# Side-chain substitutions in a minibinder for 3-hydroxyacyl-ACP dehydratase

The target is 3-hydroxyacyl-ACP dehydratase from Bacteroidota.

Target sequence: MKPEEYSILDLIPQRPPFVMIDRLTSCSEKSASGCLFIRESNVLCHSGCLQESGLMECIAQTAAAYTGYHQLSARKEVARGYIGAVKNLVIHSLPPVNTEICSEITVDNELLGYTIITGKIFLNTSMIAECEMRILLEAQKSA

Starting binder sequence: MEILLEISAPTFTFEAYKEDGKIYAYIYNKKNGKEATEKVEEEPTDVFLLFFGSILQKLLEKVK

Predicted structure:
């Protein structure tokens, strides 16, 4: 695989069928964007729509891809992250299968052991979900 | 008790937690005051989607 073709699998630790982001579309020092095409076979779909957990995971995996992209650019080992908290979750609608959603994250704070981000999901130009998310990094072994 | 995941929204609160070696998921509907708790048979891994996603959906339906 060539470096200029970043597969999402190179940026995040999740693997099929649990991948909820198809690609990282932009990445800056404190922000990132990604997209997901919602297939009927997506394990977090029910009744023809991606469910709340799928929206949250899309945000979380966009944040994971942000971290993976910067860690690979710095030639560091990618640390695993877990969702520890989702705060102020607002979901206006659930997106149907066979549509594409786009995610945007902004890094609000980085503390020892966790990162606080704001995430938003868009269907076309409409924001359909937003939250604050606290992402915990796997504990590091001391030297 | 160890908190594994917290989700807050205007309409509900969800918590996944470990107590005495067992994992539970709790939901509270803020609109109607209903709540439910369900035992989770397996420990969550970094596969958040499989273990908590379907449980969240089930609990949201239970407390509607």

All structures and binding outcomes here are computed predictions, not measurements.

## Design 1: S54F

Ser54, in the starting binder's helix, makes no steady contact with the target. How does S54F affect the thermodynamic favourability of binding?

Prediction: It goes up. Phe54 rests against the target's Phe18, Val43 and Leu44, and its ring probably buries a hydrophobic patch that serine leaves uncovered. Elsewhere on the helix, Phe48 meets target Tyr82, the Leu50 backbone hydrogen-bonds to target Glu57, and Gln57 bonds to the backbone of target Ser53. S54F is carried forward, and each design builds on, and is compared with, the best design so far.

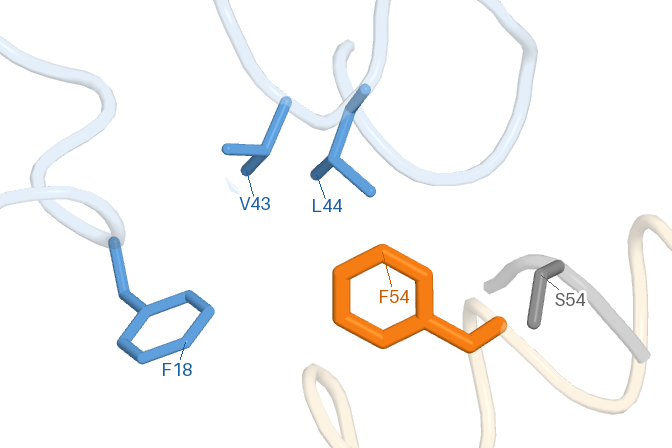
S54F, with the old side chain in gray, the new one in orange, and target Phe18, Val43 and Leu44 in blue. Here and below, any dashes link polar atoms that lie close in one sampled model; the text counts only contacts that most of the models share.

## Design 2: S8D

Ser8, in the binder's first strand, pairs backbone to backbone with target Val86, Asn88 and Leu89, while its hydroxyl bonds to the Asn88 backbone. Would S8D be a gain or a loss for binding?

Prediction: A loss. Asp8 keeps the backbone pairing but not the side-chain bond, plausibly because a carboxylate cannot donate a hydrogen bond. Binder Gln57 also loses its bond to the target's Ser53 backbone. Ser8 stays.

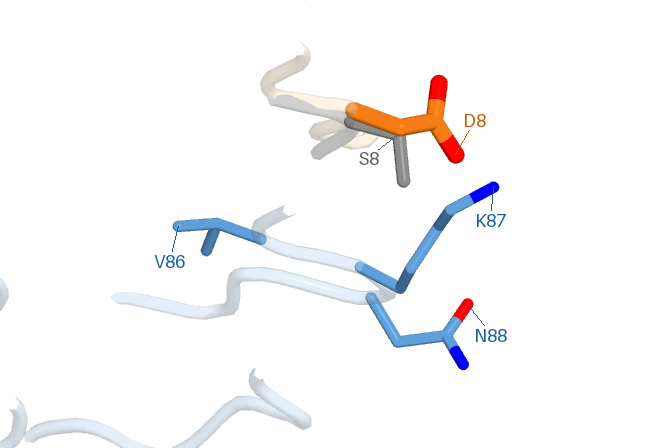
S8D beside target Val86, Lys87 and Asn88.

## Design 3: I7Q

Ile7, in the same binder strand, lies against target Met56 and Val86. Is binding lower or higher after I7Q?

Prediction: Much lower. The binder can no longer be placed reliably, so its new contacts are unknown. A polar amide is probably a poor match for these two hydrophobic partners. Ile7 is retained.

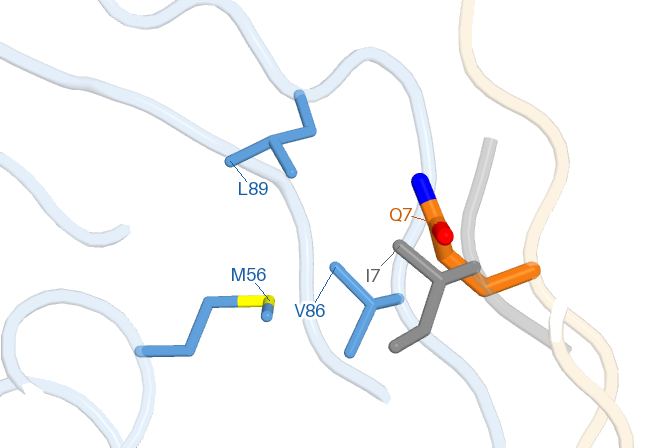
I7Q with target Met56, Val86 and Leu89.

## Design 4: Q57L

Gln57, on the binder's helix, hydrogen-bonds to target Glu52 and Ser53, including the Ser53 backbone, and also leans on Ser53. Is Q57L harmful or helpful?

Prediction: Harmful, apparently. Leu57 touches target Gln51 instead, but its side chain cannot form hydrogen bonds. The packing seems too little to replace them on this polar surface, and Gln57 stays.

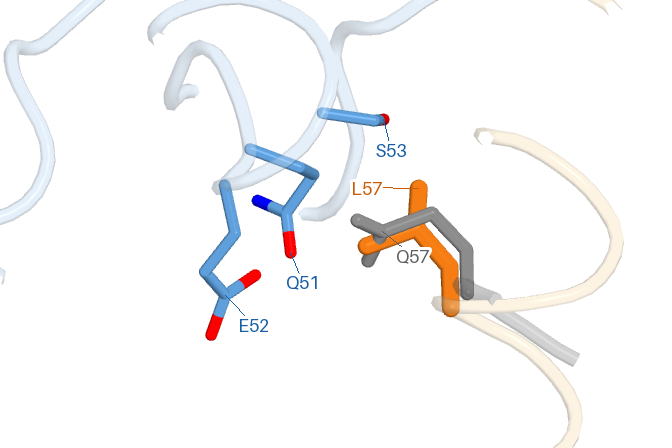
Q57L near target Gln51, Glu52 and Ser53.

## Design 5: L5G

Leu5, in the binder's first strand, covers target Ile83 and Gly84. Does L5G leave the target bound more firmly than the best design so far does?

Prediction: No, far less firmly. Gly5 hardly reaches either residue, although binder Glu6 gains a contact with target Ala85. Removing the side chain likely sacrifices hydrophobic burial, and glycine's flexibility may also loosen the strand. Leu5 is kept.

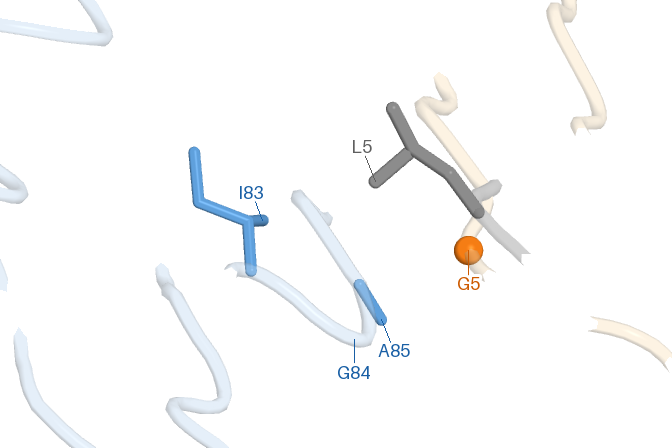
L5G alongside target Ile83, Gly84 and Ala85.

## Design 6: I7M

The branched side chain of binder Ile7 contacts target Met56 and Val86. What does I7M do to the thermodynamic favourability of binding?

Prediction: It goes down sharply. Met7 touches the same partners, so the local contacts do not explain the drop. Farther away, binder Val47 meets target Phe18, but binder Leu50 loses its bond to target Glu57, and binder Gln57 loses its packing and backbone bond with target Ser53. Hydrophobicity alone appears insufficient, and isoleucine's compact, strand-favouring shape may matter. Ile7 remains.

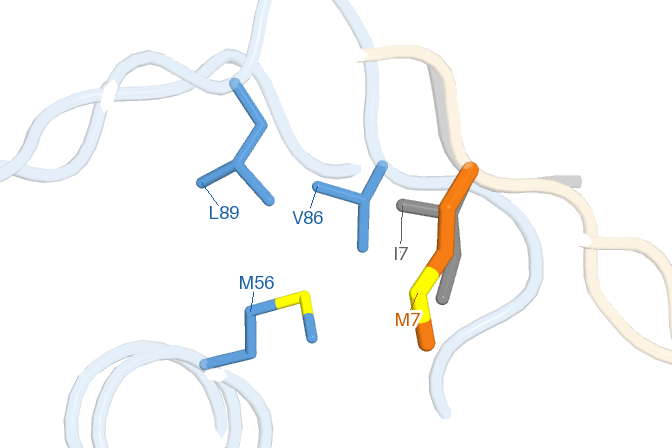
I7M with target Met56, Val86 and Leu89.

## Design 7: A9T

Ala9, at the end of the binder's first strand, sits against target Leu89. Would A9T be a gain or a loss for binding?

Prediction: A large loss. No dependable bound arrangement emerges. Threonine's branched, partly polar side chain may not fit where a methyl group does, though there are no contacts to confirm this. Ala9 stays.

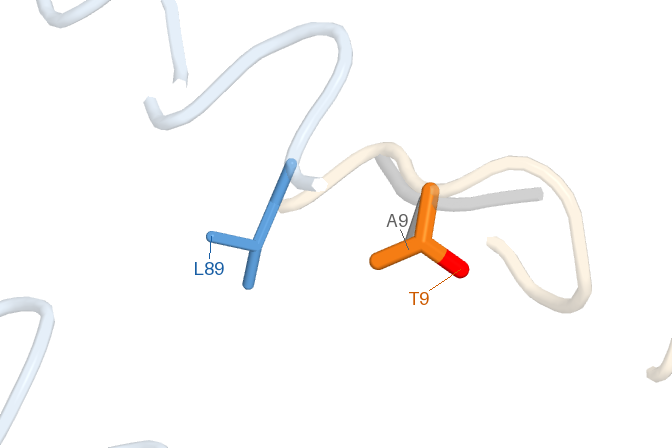
A9T next to target Leu89.

## Design 8: S8W

Binder Ser8 pairs with the backbone of target Val86, Asn88 and Leu89 and adds a hydroxyl bond to the Asn88 backbone. Is binding lower or higher after S8W?

Prediction: Lower. Trp8 preserves the pairing and lies against target Lys87, but the hydroxyl bond disappears, as does the bond from binder Gln57 to the target's Ser53 backbone. Aspartate loses the same bonds, which suggests that these losses matter more than the replacement's charge or size. Ser8 is retained.

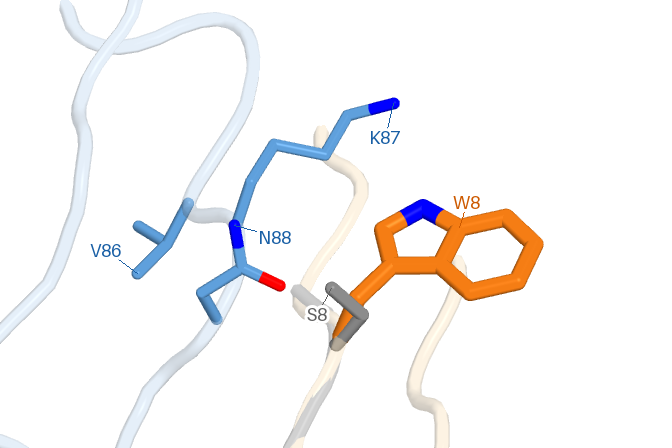
S8W beside target Val86, Lys87 and Asn88.

## Design 9: A9L

Binder Ala9 makes a small nonpolar contact with target Leu89. Is A9L harmful or helpful?

Prediction: Very harmful, apparently. The binder's position on the target becomes uncertain. Since nonpolar leucine fares poorly just as threonine does, bulk is a likelier cause than polarity. Ala9 is kept.

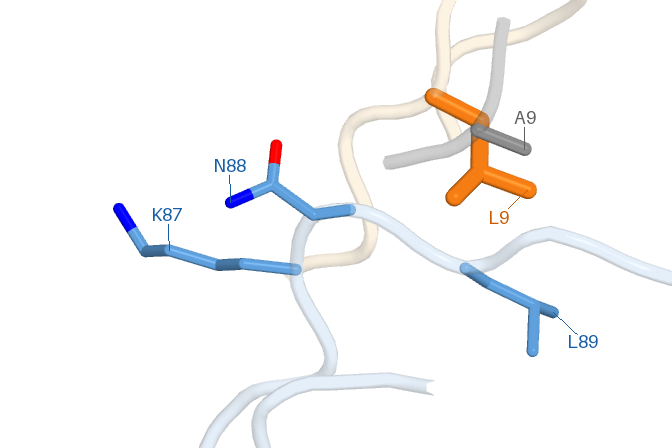
A9L with target Lys87, Asn88 and Leu89.

## Design 10: P10M

Pro10, in the loop after the binder's first strand, rests on target Val90. Does P10M leave the target held more firmly than the best design so far does?

Prediction: No, far less firmly. There is no trustworthy model of the complex to explain why. A long, flexible side chain may give up proline's restraint on the loop while offering nothing in return. P10M is set aside.

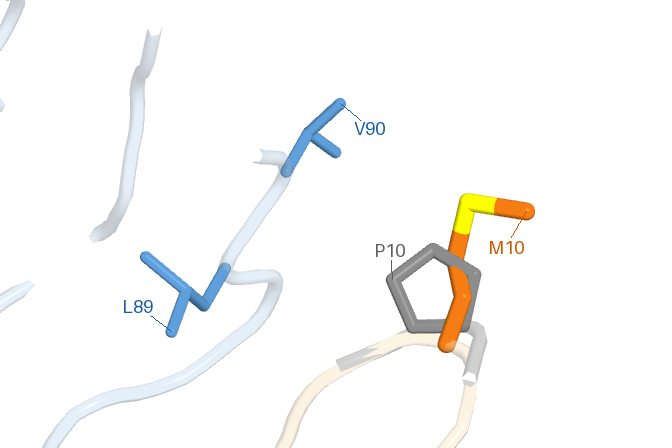
P10M near target Leu89 and Val90.

## Design 11: P10T

The binder's loop still meets target Val90 through Pro10. How does P10T affect the thermodynamic favourability of binding?

Prediction: It goes up greatly. Thr10 forms a backbone-to-backbone hydrogen bond with target Leu89. Binder Phe12 now also reaches Leu89, and binder Leu60 meets target Glu52, while the hydroxyl of binder Ser8 lets go of target Asn88.

Unlike proline, threonine has a backbone NH that could extend the strand pairing. Methionine has one too, so threonine's short, branched shape probably contributes as well. P10T joins S54F in the best design so far.

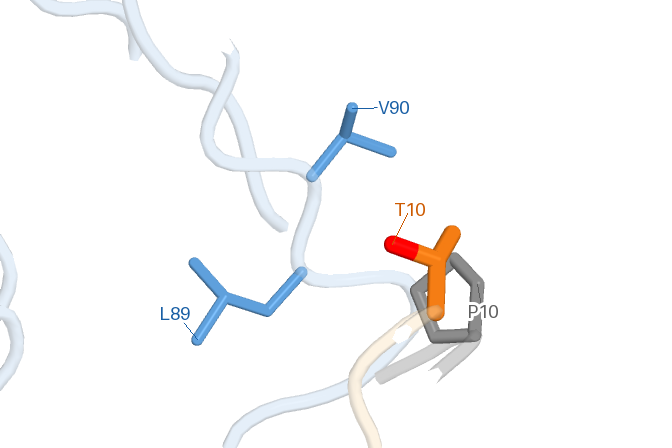
P10T near target Leu89 and Val90.

## Design 12: V47D

Val47, in the loop before the binder's helix, only grazes target Gln14 and Arg80. Would V47D be a gain or a loss for binding?

Prediction: A large gain. Asp47 hydrogen-bonds to target Gln14, and binder Glu6 picks up a contact with target Ala85. The new carboxylate lies close to the like charge of target Glu57, but a better match to these polar surroundings seems to outweigh any repulsion. V47D is carried forward with P10T and S54F.

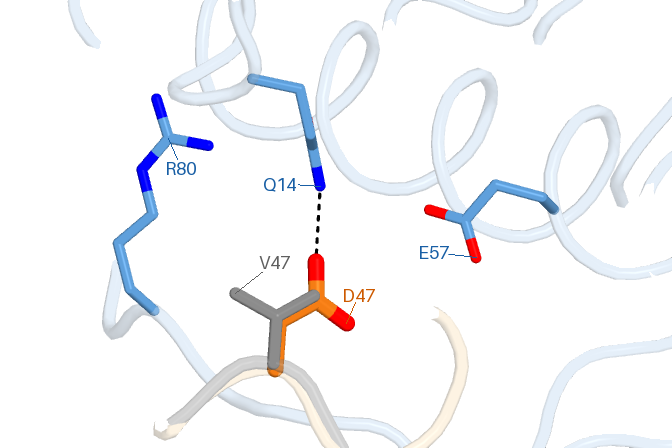
V47D among target Gln14, Glu57 and Arg80.

## Design 13: A9H

Binder Ala9, now followed by Thr10, still touches target Leu89. Is binding lower or higher after A9H?

Prediction: Much lower. His9 contacts target Leu89 and Ile91, and binder Ser8 regains its hydroxyl bond to target Asn88. However, binder Phe12 parts from target Leu89, and binder Leu60 from target Glu52. The ring may wedge the surfaces apart, consistent with the size limit suggested by threonine and leucine. Ala9 remains.

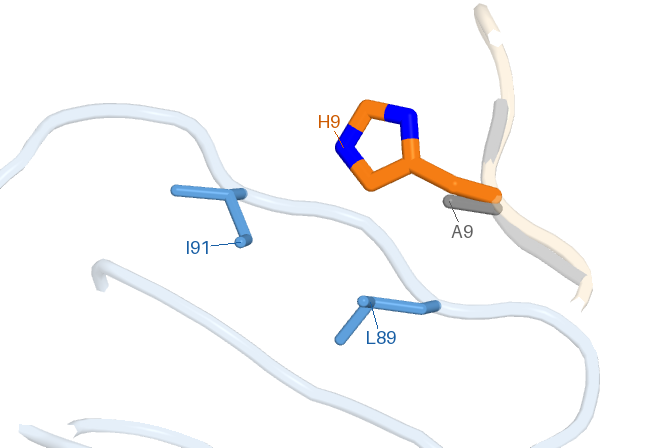
A9H with target Leu89 and Ile91.

## Design 14: S8Q

Binder Ser8 now bonds to target Val86, Asn88 and Leu89 through its backbone alone. Is S8Q harmful or helpful?

Prediction: Neither, apparently. Gln8 keeps the pairing and adds contact with target Lys87, while binder Glu6 loses contact with target Ala85. Unlike S8D and S8W, this substitution removes a hydroxyl that is no longer bonded to the target, which may be why it is tolerated. The best design so far keeps Ser8.

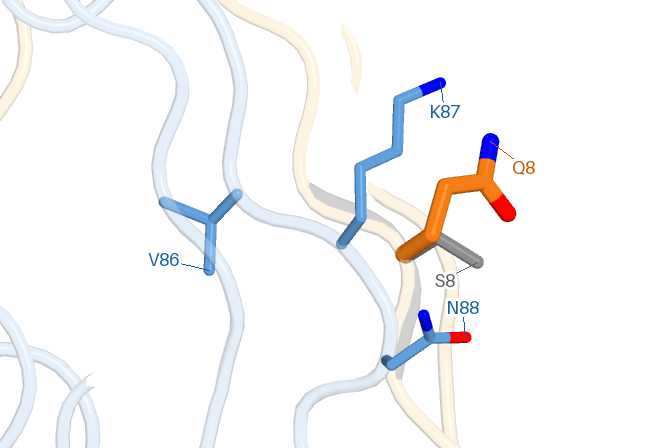
S8Q beside target Val86, Lys87 and Asn88.

## Design 15: L49A

Leu49, on the binder's helix, nestles against target Met56 and Ile83. Is the target bound more firmly with L49A than with the best design so far?

Prediction: No, far less firmly. Ala49 touches target Glu57 in place of those hydrophobic partners. Binder Glu6 loses its contact with target Ala85 and its salt bridge to Lys87, and binder Phe12 leaves target Leu89. The shorter side chain probably opens a cavity that unsettles the wider interface. Leu49 stays.

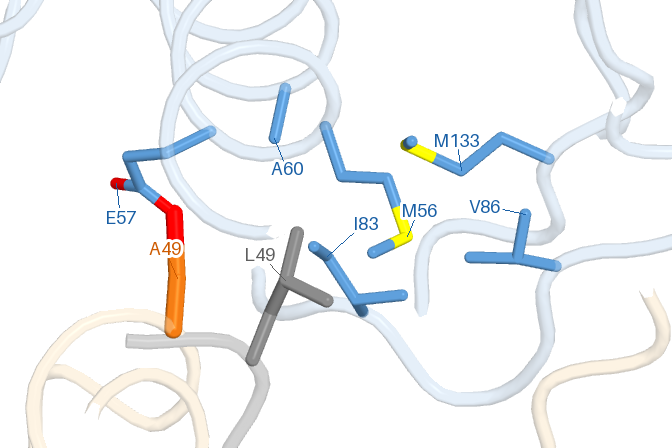
L49A with target Met56, Glu57, Ala60, Ile83, Val86 and Met133.

## Design 16: I7F

Binder Ile7 continues to rest on target Met56 and Val86. How does the thermodynamic favourability of binding respond to I7F?

Prediction: It goes down. Phe7 keeps both partners, and binder Ser8 and Leu49 gain contacts with target Lys87 and Glu57, respectively. Binder Glu6, however, loses its backbone bond to target Gly84. The ring may disturb the strand pairing, which fits a site that favours isoleucine's shape as well as its hydrophobicity. Ile7 is retained.

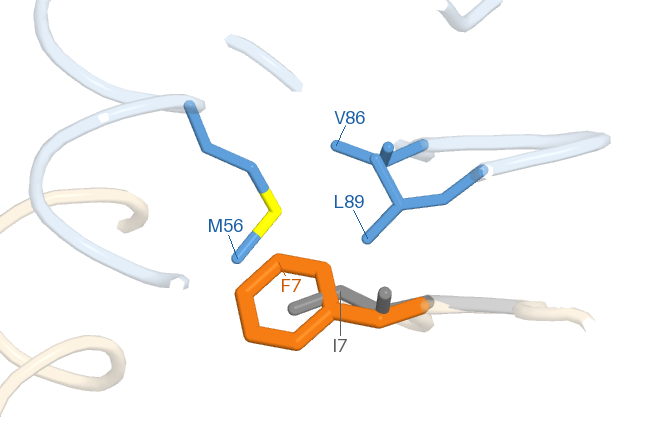
I7F with target Met56, Val86 and Leu89.

## P10T, V47D and S54F together

The best design overall carries P10T, V47D and S54F. It is predicted to bind far better than the starting binder, and its interface is modelled with confidence.

Final binder sequence: MEILLEISATTFTFEAYKEDGKIYAYIYNKKNGKEATEKVEEEPTDDFLLFFGFILQKLLEKVK

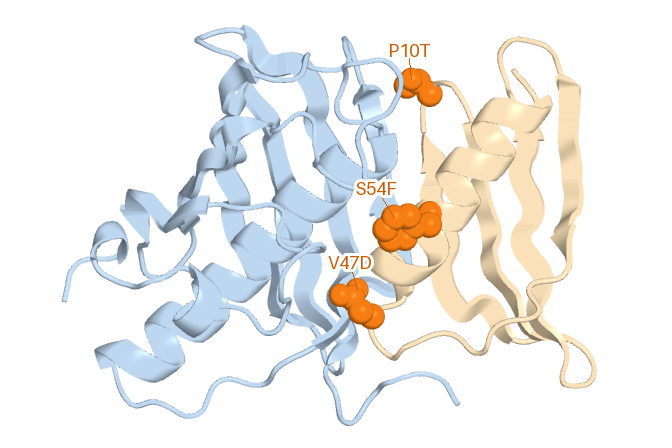
The whole final complex, with the target in pale blue, the binder in pale orange, and the side chains from P10T, V47D and S54F as orange spheres.

## What this target wants from a binder

The predictions favour a binder strand that pairs with the target backbone from Gly84 to Leu89 and carries closely fitting nonpolar side chains. Binder Leu5 covers target Ile83, binder Ile7 meets target Met56 and Val86, and the small binder Ala9 shares target Leu89 with binder Phe12. Threonine at binder position 10 extends the pairing. Position 8 contributes through its backbone and accepts serine or glutamine in the final design.

On the binder's helix, they favour large hydrophobic residues at position 49, facing target Met56 and Ile83, and at position 54, facing target Phe18, Val43 and Leu44. Hydrogen-bonding side chains suit the flanks: aspartate at binder position 47 for target Gln14, and glutamine at binder position 57 for target Glu52 and Ser53.

The predictions argue against trimming the binder's Leu5 or Leu49, enlarging Ala9, or exchanging Ile7 for a polar, more flexible or bulkier residue. They also disfavour methionine at position 10 and the removal of side-chain hydrogen bonds to the target, as at Gln57, or at Ser8 while its hydroxyl is engaged.